# Recognition of 2-iminobutanoate/2-iminopropanoate deaminase by a nanobody

The target is 2-iminobutanoate/2-iminopropanoate deaminase from Protostomia.

Target sequence: MSSTKHTRRIISTTAGGRSKAPYSQAVQIDQTLYLSGAIGLDPSTGKFAGDTVQEQTRQALKNLGEVLKAAGASYHNVVKVNVFLQDMNDFSAMNEIYAEVFSERYPARSTVQVAGLPWNAKVEIEGIAVMGDIEEQ

Starting nanobody, numbered sequentially rather than by an antibody scheme: QVQLVESGGGLVQAGGSLRLSCAASGSISDDNPMGWYRQAPGKQRELVAAIYIDGSTKYADSVKGRFTISRDNAKNTVYLQMNSLKPGDTAVYYCNLFDFDAYYAEDYWGQGTQVTVSS

Structure prediction before any mutation:
């Protein structure tokens, strides 16, 4: 191939555009989609979906799903996930909900405890997706 | 860039009242969730009160009925009215602004204002 030019696409949902902070909800380069981290926040109110890590994980994954949908992708396209926990003791509770969304052909994953999350969130989840149909071998 | 400046702290007798103010400036929406946290020496910072984008509020159990959070969007200012103060309310009080866009979030913090309640 003679060209090294890449195509960049900025993903935005209808809930976006509130902040002037220097980030995008997701960025696509060629066939790779890079997703900003999502917390368990209801974007219409700015409230957490609940006080438990289970409630926040479910909402965070739902929020990630909305960004995937806006990009023309789904959870099936996700190949890498990072999970950030405020407290590692919440791992099993988070994982219970995570497994409802990622039930087969699991993405590669790292899960770590962090010193803090925005607004004392209990969980933040980010991912990398590959666009289009993925053939299994 | 977002800046938060707290004022209104000070020394007060138990049973007294104080009103804290936090003025926000910079590139912000006028409806961002805002709140007050406090930290006493040797303790973790704890939520005191928050006001959300829909105007609803949340309070720590220890301050319910005594403290009221309110907001003046025209001045980009949040207030904490603190009544029936107790020595246990002594702490540095920090203003917080929660800047979010869709599913991304970032916290901004003021420098804090000291509240001291004498018995």

All structures, and all verdicts on whether a change helps, harms or spares binding, come from computation rather than measurement.

## Round 1: F98V

In the binder's CDR3, F98 lies against target I39, L41 and W119. With valine there, predicted binding is essentially unchanged, and the starting design remains the running best. V98 reaches only W119, which suggests that the ring's other contacts are dispensable.

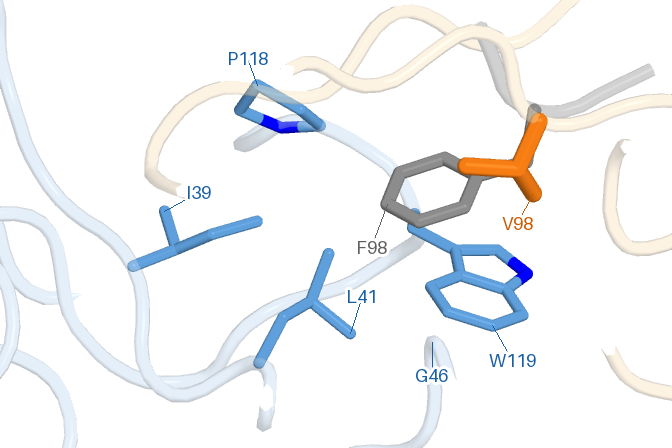
F98V beside target I39, L41 and W119, with the old side chain gray, the new one orange and target residues blue. These views use one predicted model apiece and draw its polar contacts as dashes; a bond that most other predictions lack is treated as absent in the text.

## Round 2: D54G

Binder D54, in CDR2, forms a salt bridge with target K47. On changing it to glycine, the modelled interaction gets far weaker. The variant cannot be placed reliably, but losing the charge pair and loosening the loop are both plausible causes.

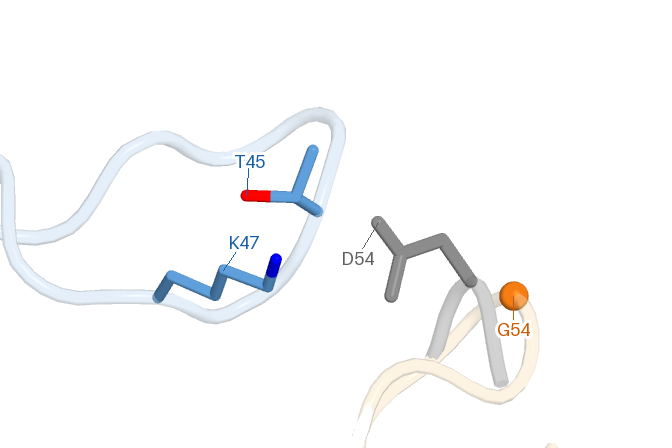
D54G laid onto the earlier design's pose, near target T45 and K47.

## Round 3: S27R/S29E/I53Q/A102Y

In CDR1, binder S27 grazes target K20, and S29 hydrogen-bonds to the backbone of target R18. Binder I53 and A102 rest on target T45 and A15, respectively. Predicted binding is greatly reduced, and no dependable complex emerges. The longer side chains may crowd the interface, though none can be singled out.

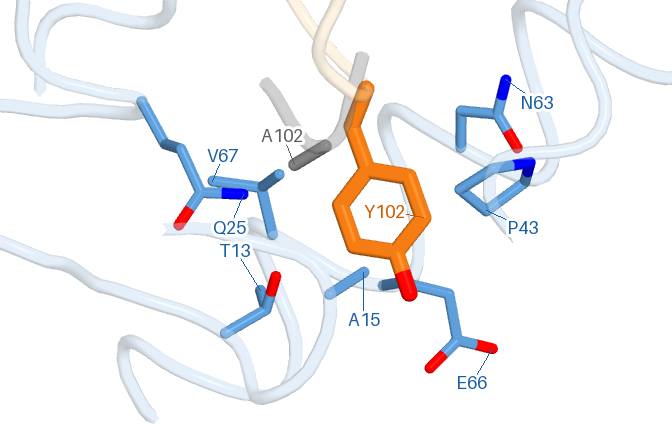
A102Y near target T13, A15 and Q25.

## Round 4: D101E

Binder D101, in CDR3, nestles against the target's G16–S19 loop and Y23, hydrogen-bonding to the backbone of G17, R18 and S19. Glutamate improves predicted binding, and this variant becomes the running best.

E101 keeps those bonds. Elsewhere, binder Y103 gains a hydrogen bond to target T13, while the backbone of binder F100 loses its bond to target R18. Consecutive backbone NH groups make a good cradle for a carboxylate, and the extra methylene may let CDR3 reach it more comfortably.

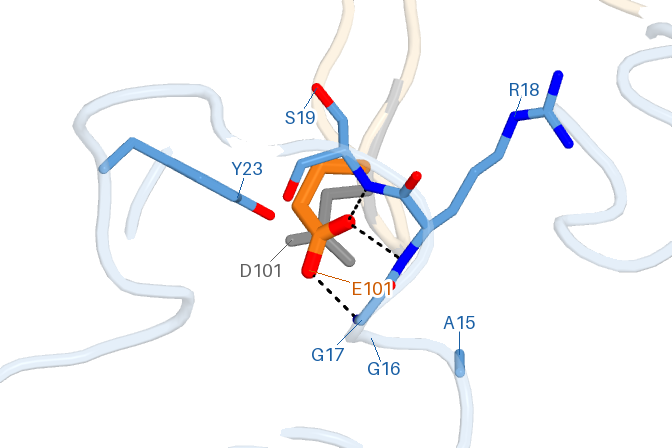
D101E at target G16, G17, R18, S19 and Y23.

## Round 5: E101T

Threonine replaces the binder glutamate that grips the backbone of target G17–S19. The modelled interaction becomes much weaker, leaving no trustworthy arrangement to inspect. Short, branched and neutral, threonine probably cannot stand in for the carboxylate that both aspartate and glutamate offer.

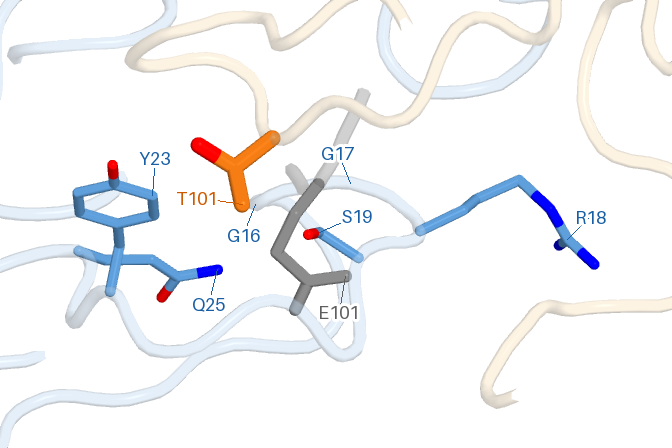
E101T near target G17, R18, S19 and Y23.

## Round 6: F98R/F100G/A102M/E106S

Within CDR3, F98 touches target I39, L41, P118 and W119, and F100 touches target R18, L41, P43 and G46. Binder A102 meets target A15 and Q25, while E106 has no lasting partner. Predicted binding falls sharply, and the new contacts are uncertain. Removing both rings and bringing a charge to a nonpolar patch could explain this, but the effects cannot be separated.

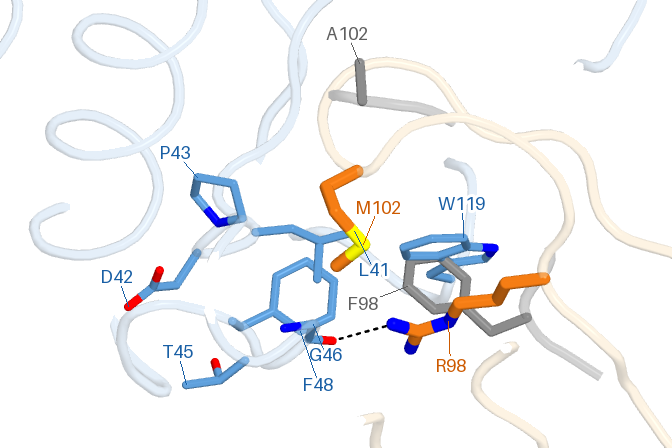
A102M and F98R with target L41, P43, G46 and W119.

## Round 7: N32P/P33T/Y104F/D107E

In CDR1, N32 hydrogen-bonds to target R18, and P33 lies near target W119. In CDR3, Y104 leans on target Y23, while D107 touches target P118 and bonds to the W119 backbone. The result is a far weaker modelled interaction with no settled geometry. Shifting the proline may reshape CDR1, although either CDR3 change could also contribute.

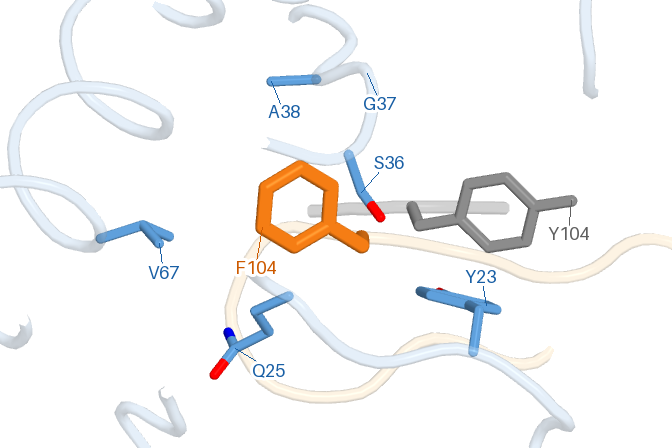
Y104F near target Y23, S36 and G37.

## Round 8: F98L

Leucine replaces the binder ring that contacts target I39, L41, P118 and W119. Predicted binding holds about level, so the running best still carries only D101E. Like valine, leucine retains just W119, again suggesting that a smaller hydrophobic group suffices.

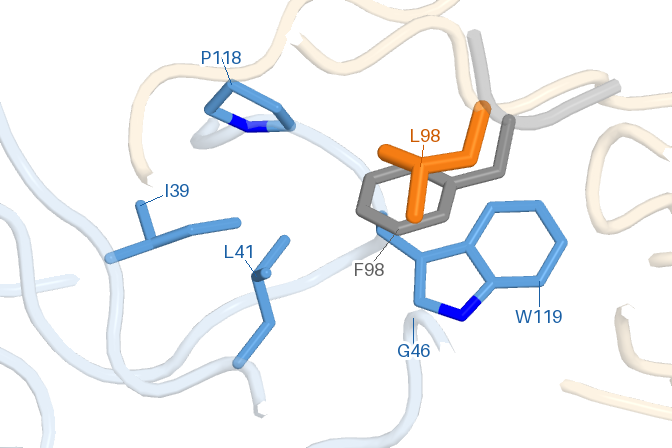
F98L beside target I39, L41, P118 and W119.

## Round 9: F98L/F100Y/Y103A/Y104S

Binder F98 sits on the patch around target W119, and F100 on target R18, L41, P43 and G46. Binder Y103 hydrogen-bonds to target T13 and spreads over A15, A38, P43, N63 and V67, while Y104 touches target Y23. The modelled interaction gets stronger, and all four changes enter the running best.

Y100 keeps the ring's contacts and adds hydrogen bonds to the backbone of target P43 and G46. S104 stays against target Y23, bonding to it through its own main chain, and also bonds to the G37 backbone. A103 covers less surface but preserves the main-chain pairing with target I39. Since F98L alone is neutral, the gain probably involves the other changes, perhaps through their new backbone bonds.

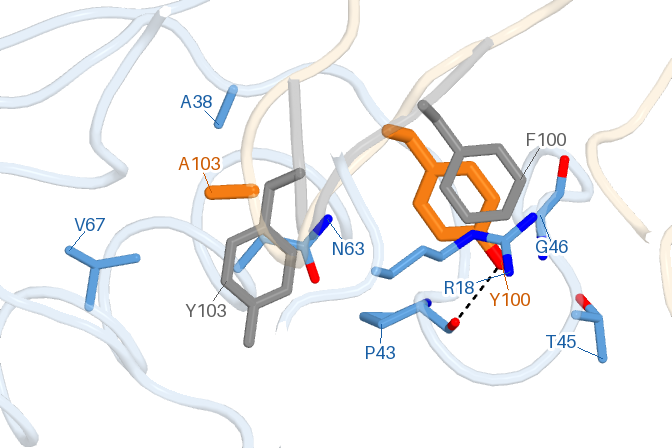
Y103A and F100Y with target R18, A38, P43, G46 and N63.

## Round 10: Y100H

Binder Y100 lies against target R18 and L41 and bonds to the backbone of P43 and G46. Histidine reduces predicted binding. It still touches L41, P43 and G46 but loses the hydrogen bonds and the R18 contact, presumably because it cannot match tyrosine's reach.

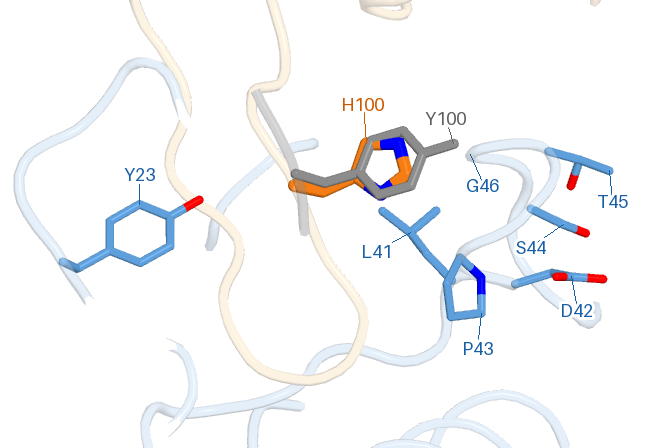
Y100H beside target L41, P43 and G46.

## Round 11: Y52V

In CDR2, binder Y52 spans target G46, K47 and W119. With valine, the modelled interaction gets weaker. Only the K47 contact survives, so a large side chain seems necessary to bridge these two target loops.

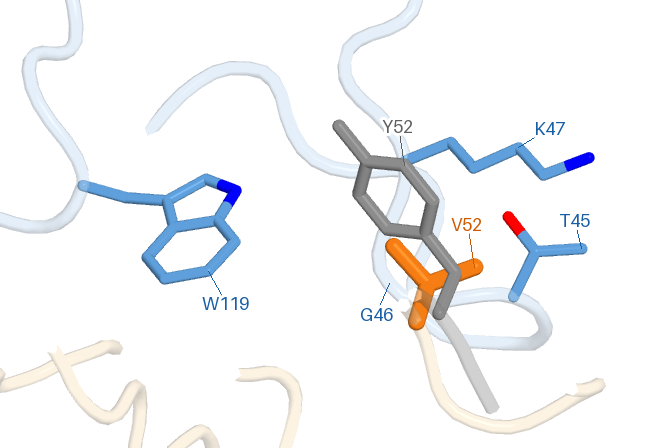
Y52V near target G46, K47 and W119.

## Round 12: I53T

The neighbouring binder residue, I53, rests on target T45. Threonine leaves predicted binding about the same and is not kept. T53 adds hydrogen bonds to the T45 backbone, but these may only repay the cost of stripping water from polar groups. Binder D99 also loses its bond to target A21.

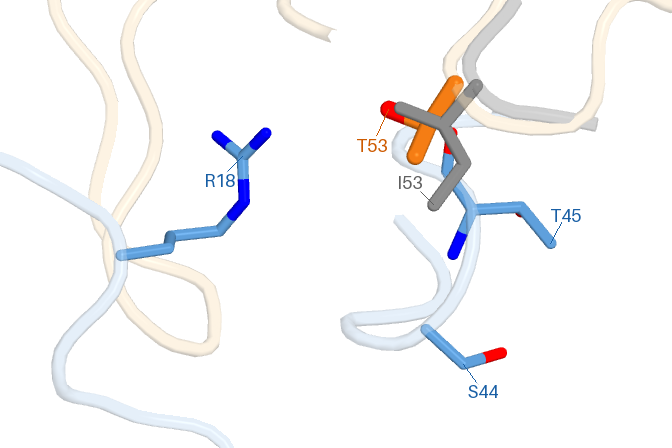
I53T near target R18, S44 and T45.

## Round 13: N96A

At the base of CDR3, binder N96 touches target W119. Predicted binding is improved with alanine, which joins the running best.

A96 still meets W119, and the tryptophan now also contacts binder framework residue Y37 and hydrogen-bonds with binder Y52. Some contacts fade, including binder P33 with W119 and binder L98 with target L41. Removing the polar amide probably lets the indole settle better among the binder's tyrosines.

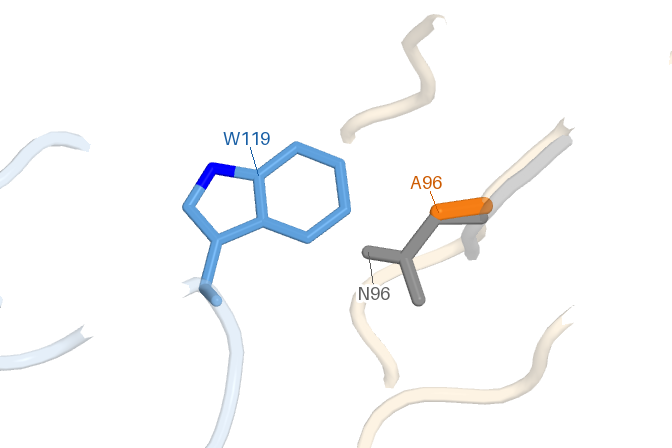
N96A beside target W119.

## Round 14: S27G/I28F/Y100D/A103S

Binder S27 and I28 only brush target K20. Binder Y100 engages target R18, L41, P43 and G46, and A103 sits against target A38 and N63. The modelled interaction weakens greatly, with no reliable placement. Exchanging the ring at 100 for a short acid is a reasonable suspect, given round 10, but is not tested alone.

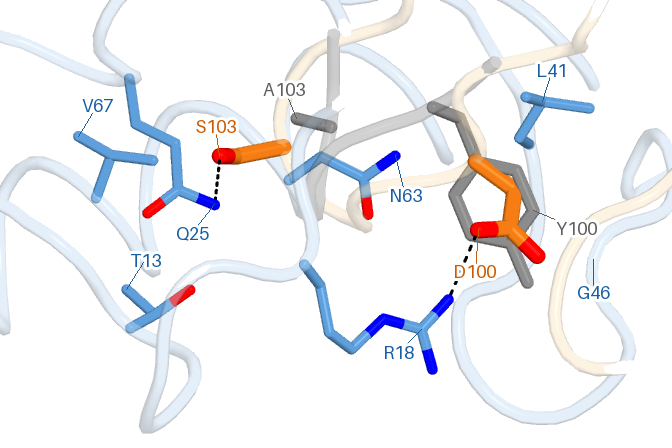
Y100D and A103S with target R18, L41, G46 and N63.

## Round 15: P33G

Binder P33, in CDR1, now makes only glancing contact with target T45, G46 and W119. Glycine causes a large drop in predicted binding, and the complex is poorly defined. The contacts do not explain this. Proline's rigidity may hold the surrounding binding surface in shape.

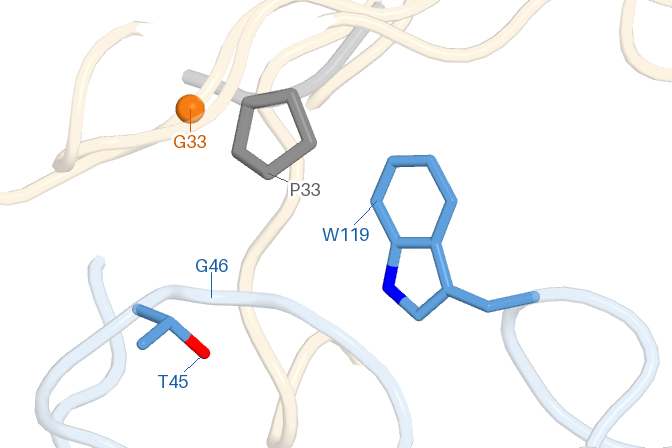
P33G near target T45, G46 and W119.

## Round 16: S27N

Binder S27 lies at the interface's edge, just within reach of target K20. The modelled interaction is about as strong with asparagine, and the running best stands. N27 touches K20 and bonds to its backbone, but at the rim, water probably serves about as well.

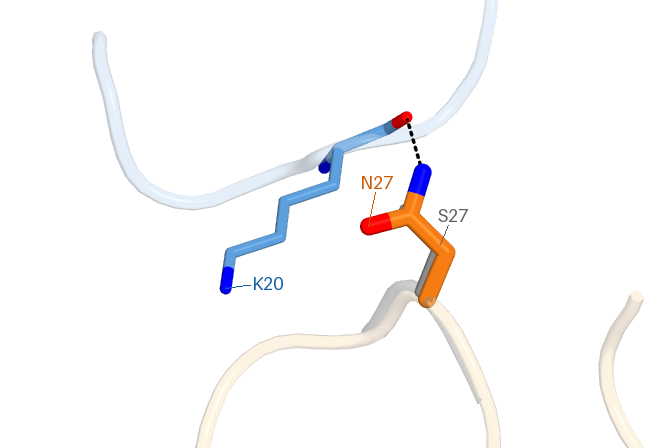
S27N beside target K20.

## Round 17: I28S/S56D/K58N/L98M

Binder I28 skims target K20, and L98 touches target W119. In CDR2, S56 hydrogen-bonds to target K47, and K58 forms a salt bridge with target D51. Together the changes reduce predicted binding.

D56 gains a salt bridge to K47, and M98 extends to target L41 and G46, but S28 and N58 have no stable partners. Losing the D51 pairing may outweigh the gains, though the cause is not isolated.

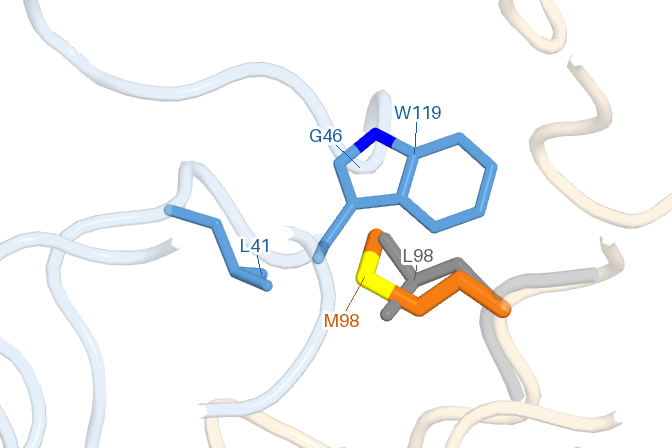
L98M beside target L41, G46 and W119.

## Round 18: S56N/L98R/E101D/A103Y

Binder S56 bonds to target K47, L98 meets target W119, E101 holds the target's G17–S19 backbone, and A103 touches target A38 and N63. Predicted binding is much reduced, and no credible complex results. D101 and Y103 are both tolerated in the starting design, so suspicion falls on arginine beside the nonpolar patch, as in round 6. Neither round tests it separately.

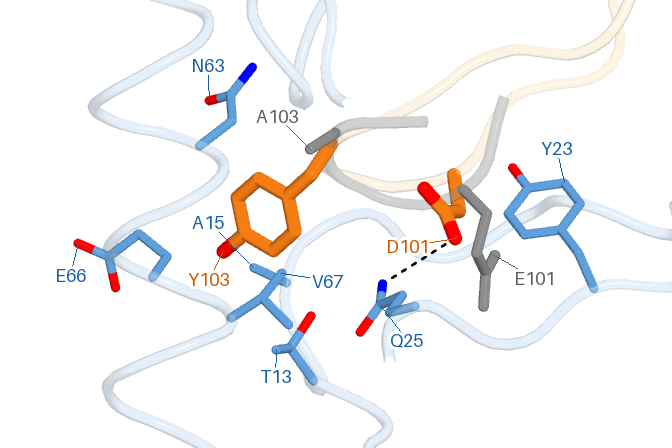
A103Y and E101D with target T13, Y23, N63 and V67.

## The final design

The best design overall is that of round 13, carrying N96A/F98L/F100Y/D101E/Y103A/Y104S. Its predicted binding is far better than the starting design's, and its interface is modelled with confidence.

Final sequence: QVQLVESGGGLVQAGGSLRLSCAASGSISDDNPMGWYRQAPGKQRELVAAIYIDGSTKYADSVKGRFTISRDNAKNTVYLQMNSLKPGDTAVYYCALLDYEAASAEDYWGQGTQVTVSS

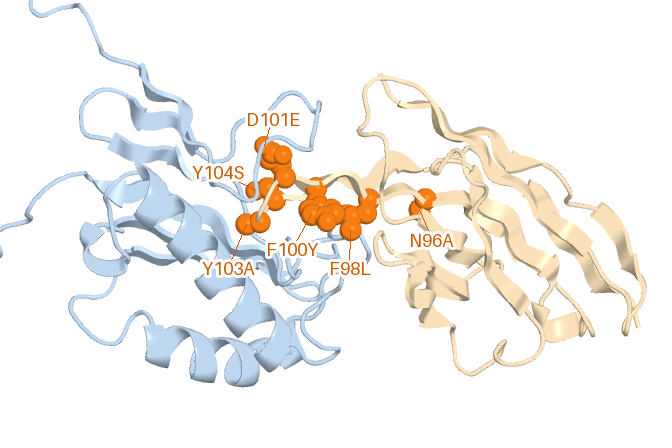
The final complex, with the target pale blue, the binder pale orange and side chains that differ from the start as orange spheres.

## What this target wants

The predictions favor a CDR3 that hydrogen-bonds to the target's loop backbones. Binder position 101 calls for a carboxylate, preferably glutamate, against target G17–S19. Position 100 suits tyrosine, which reaches the backbone of target P43 and G46. Alongside it, small residues at 103 and 104 fit against target G37–I39.

Target W119 is the nonpolar focus. The favored binder surrounds it with alanine at 96, a hydrophobic residue at 98, where size matters little, and tyrosines at 37 and 52. CDR2 supplies complementary charges, D54 for target K47 and K58 for target D51.

The predictions argue against removing the acid at binder 54 or 101, shrinking the tyrosine at 52 or 100, replacing P33 with glycine and, less certainly, putting arginine at 98. Extra hydrogen bonds from positions 27 and 53 bring no clear predicted gain.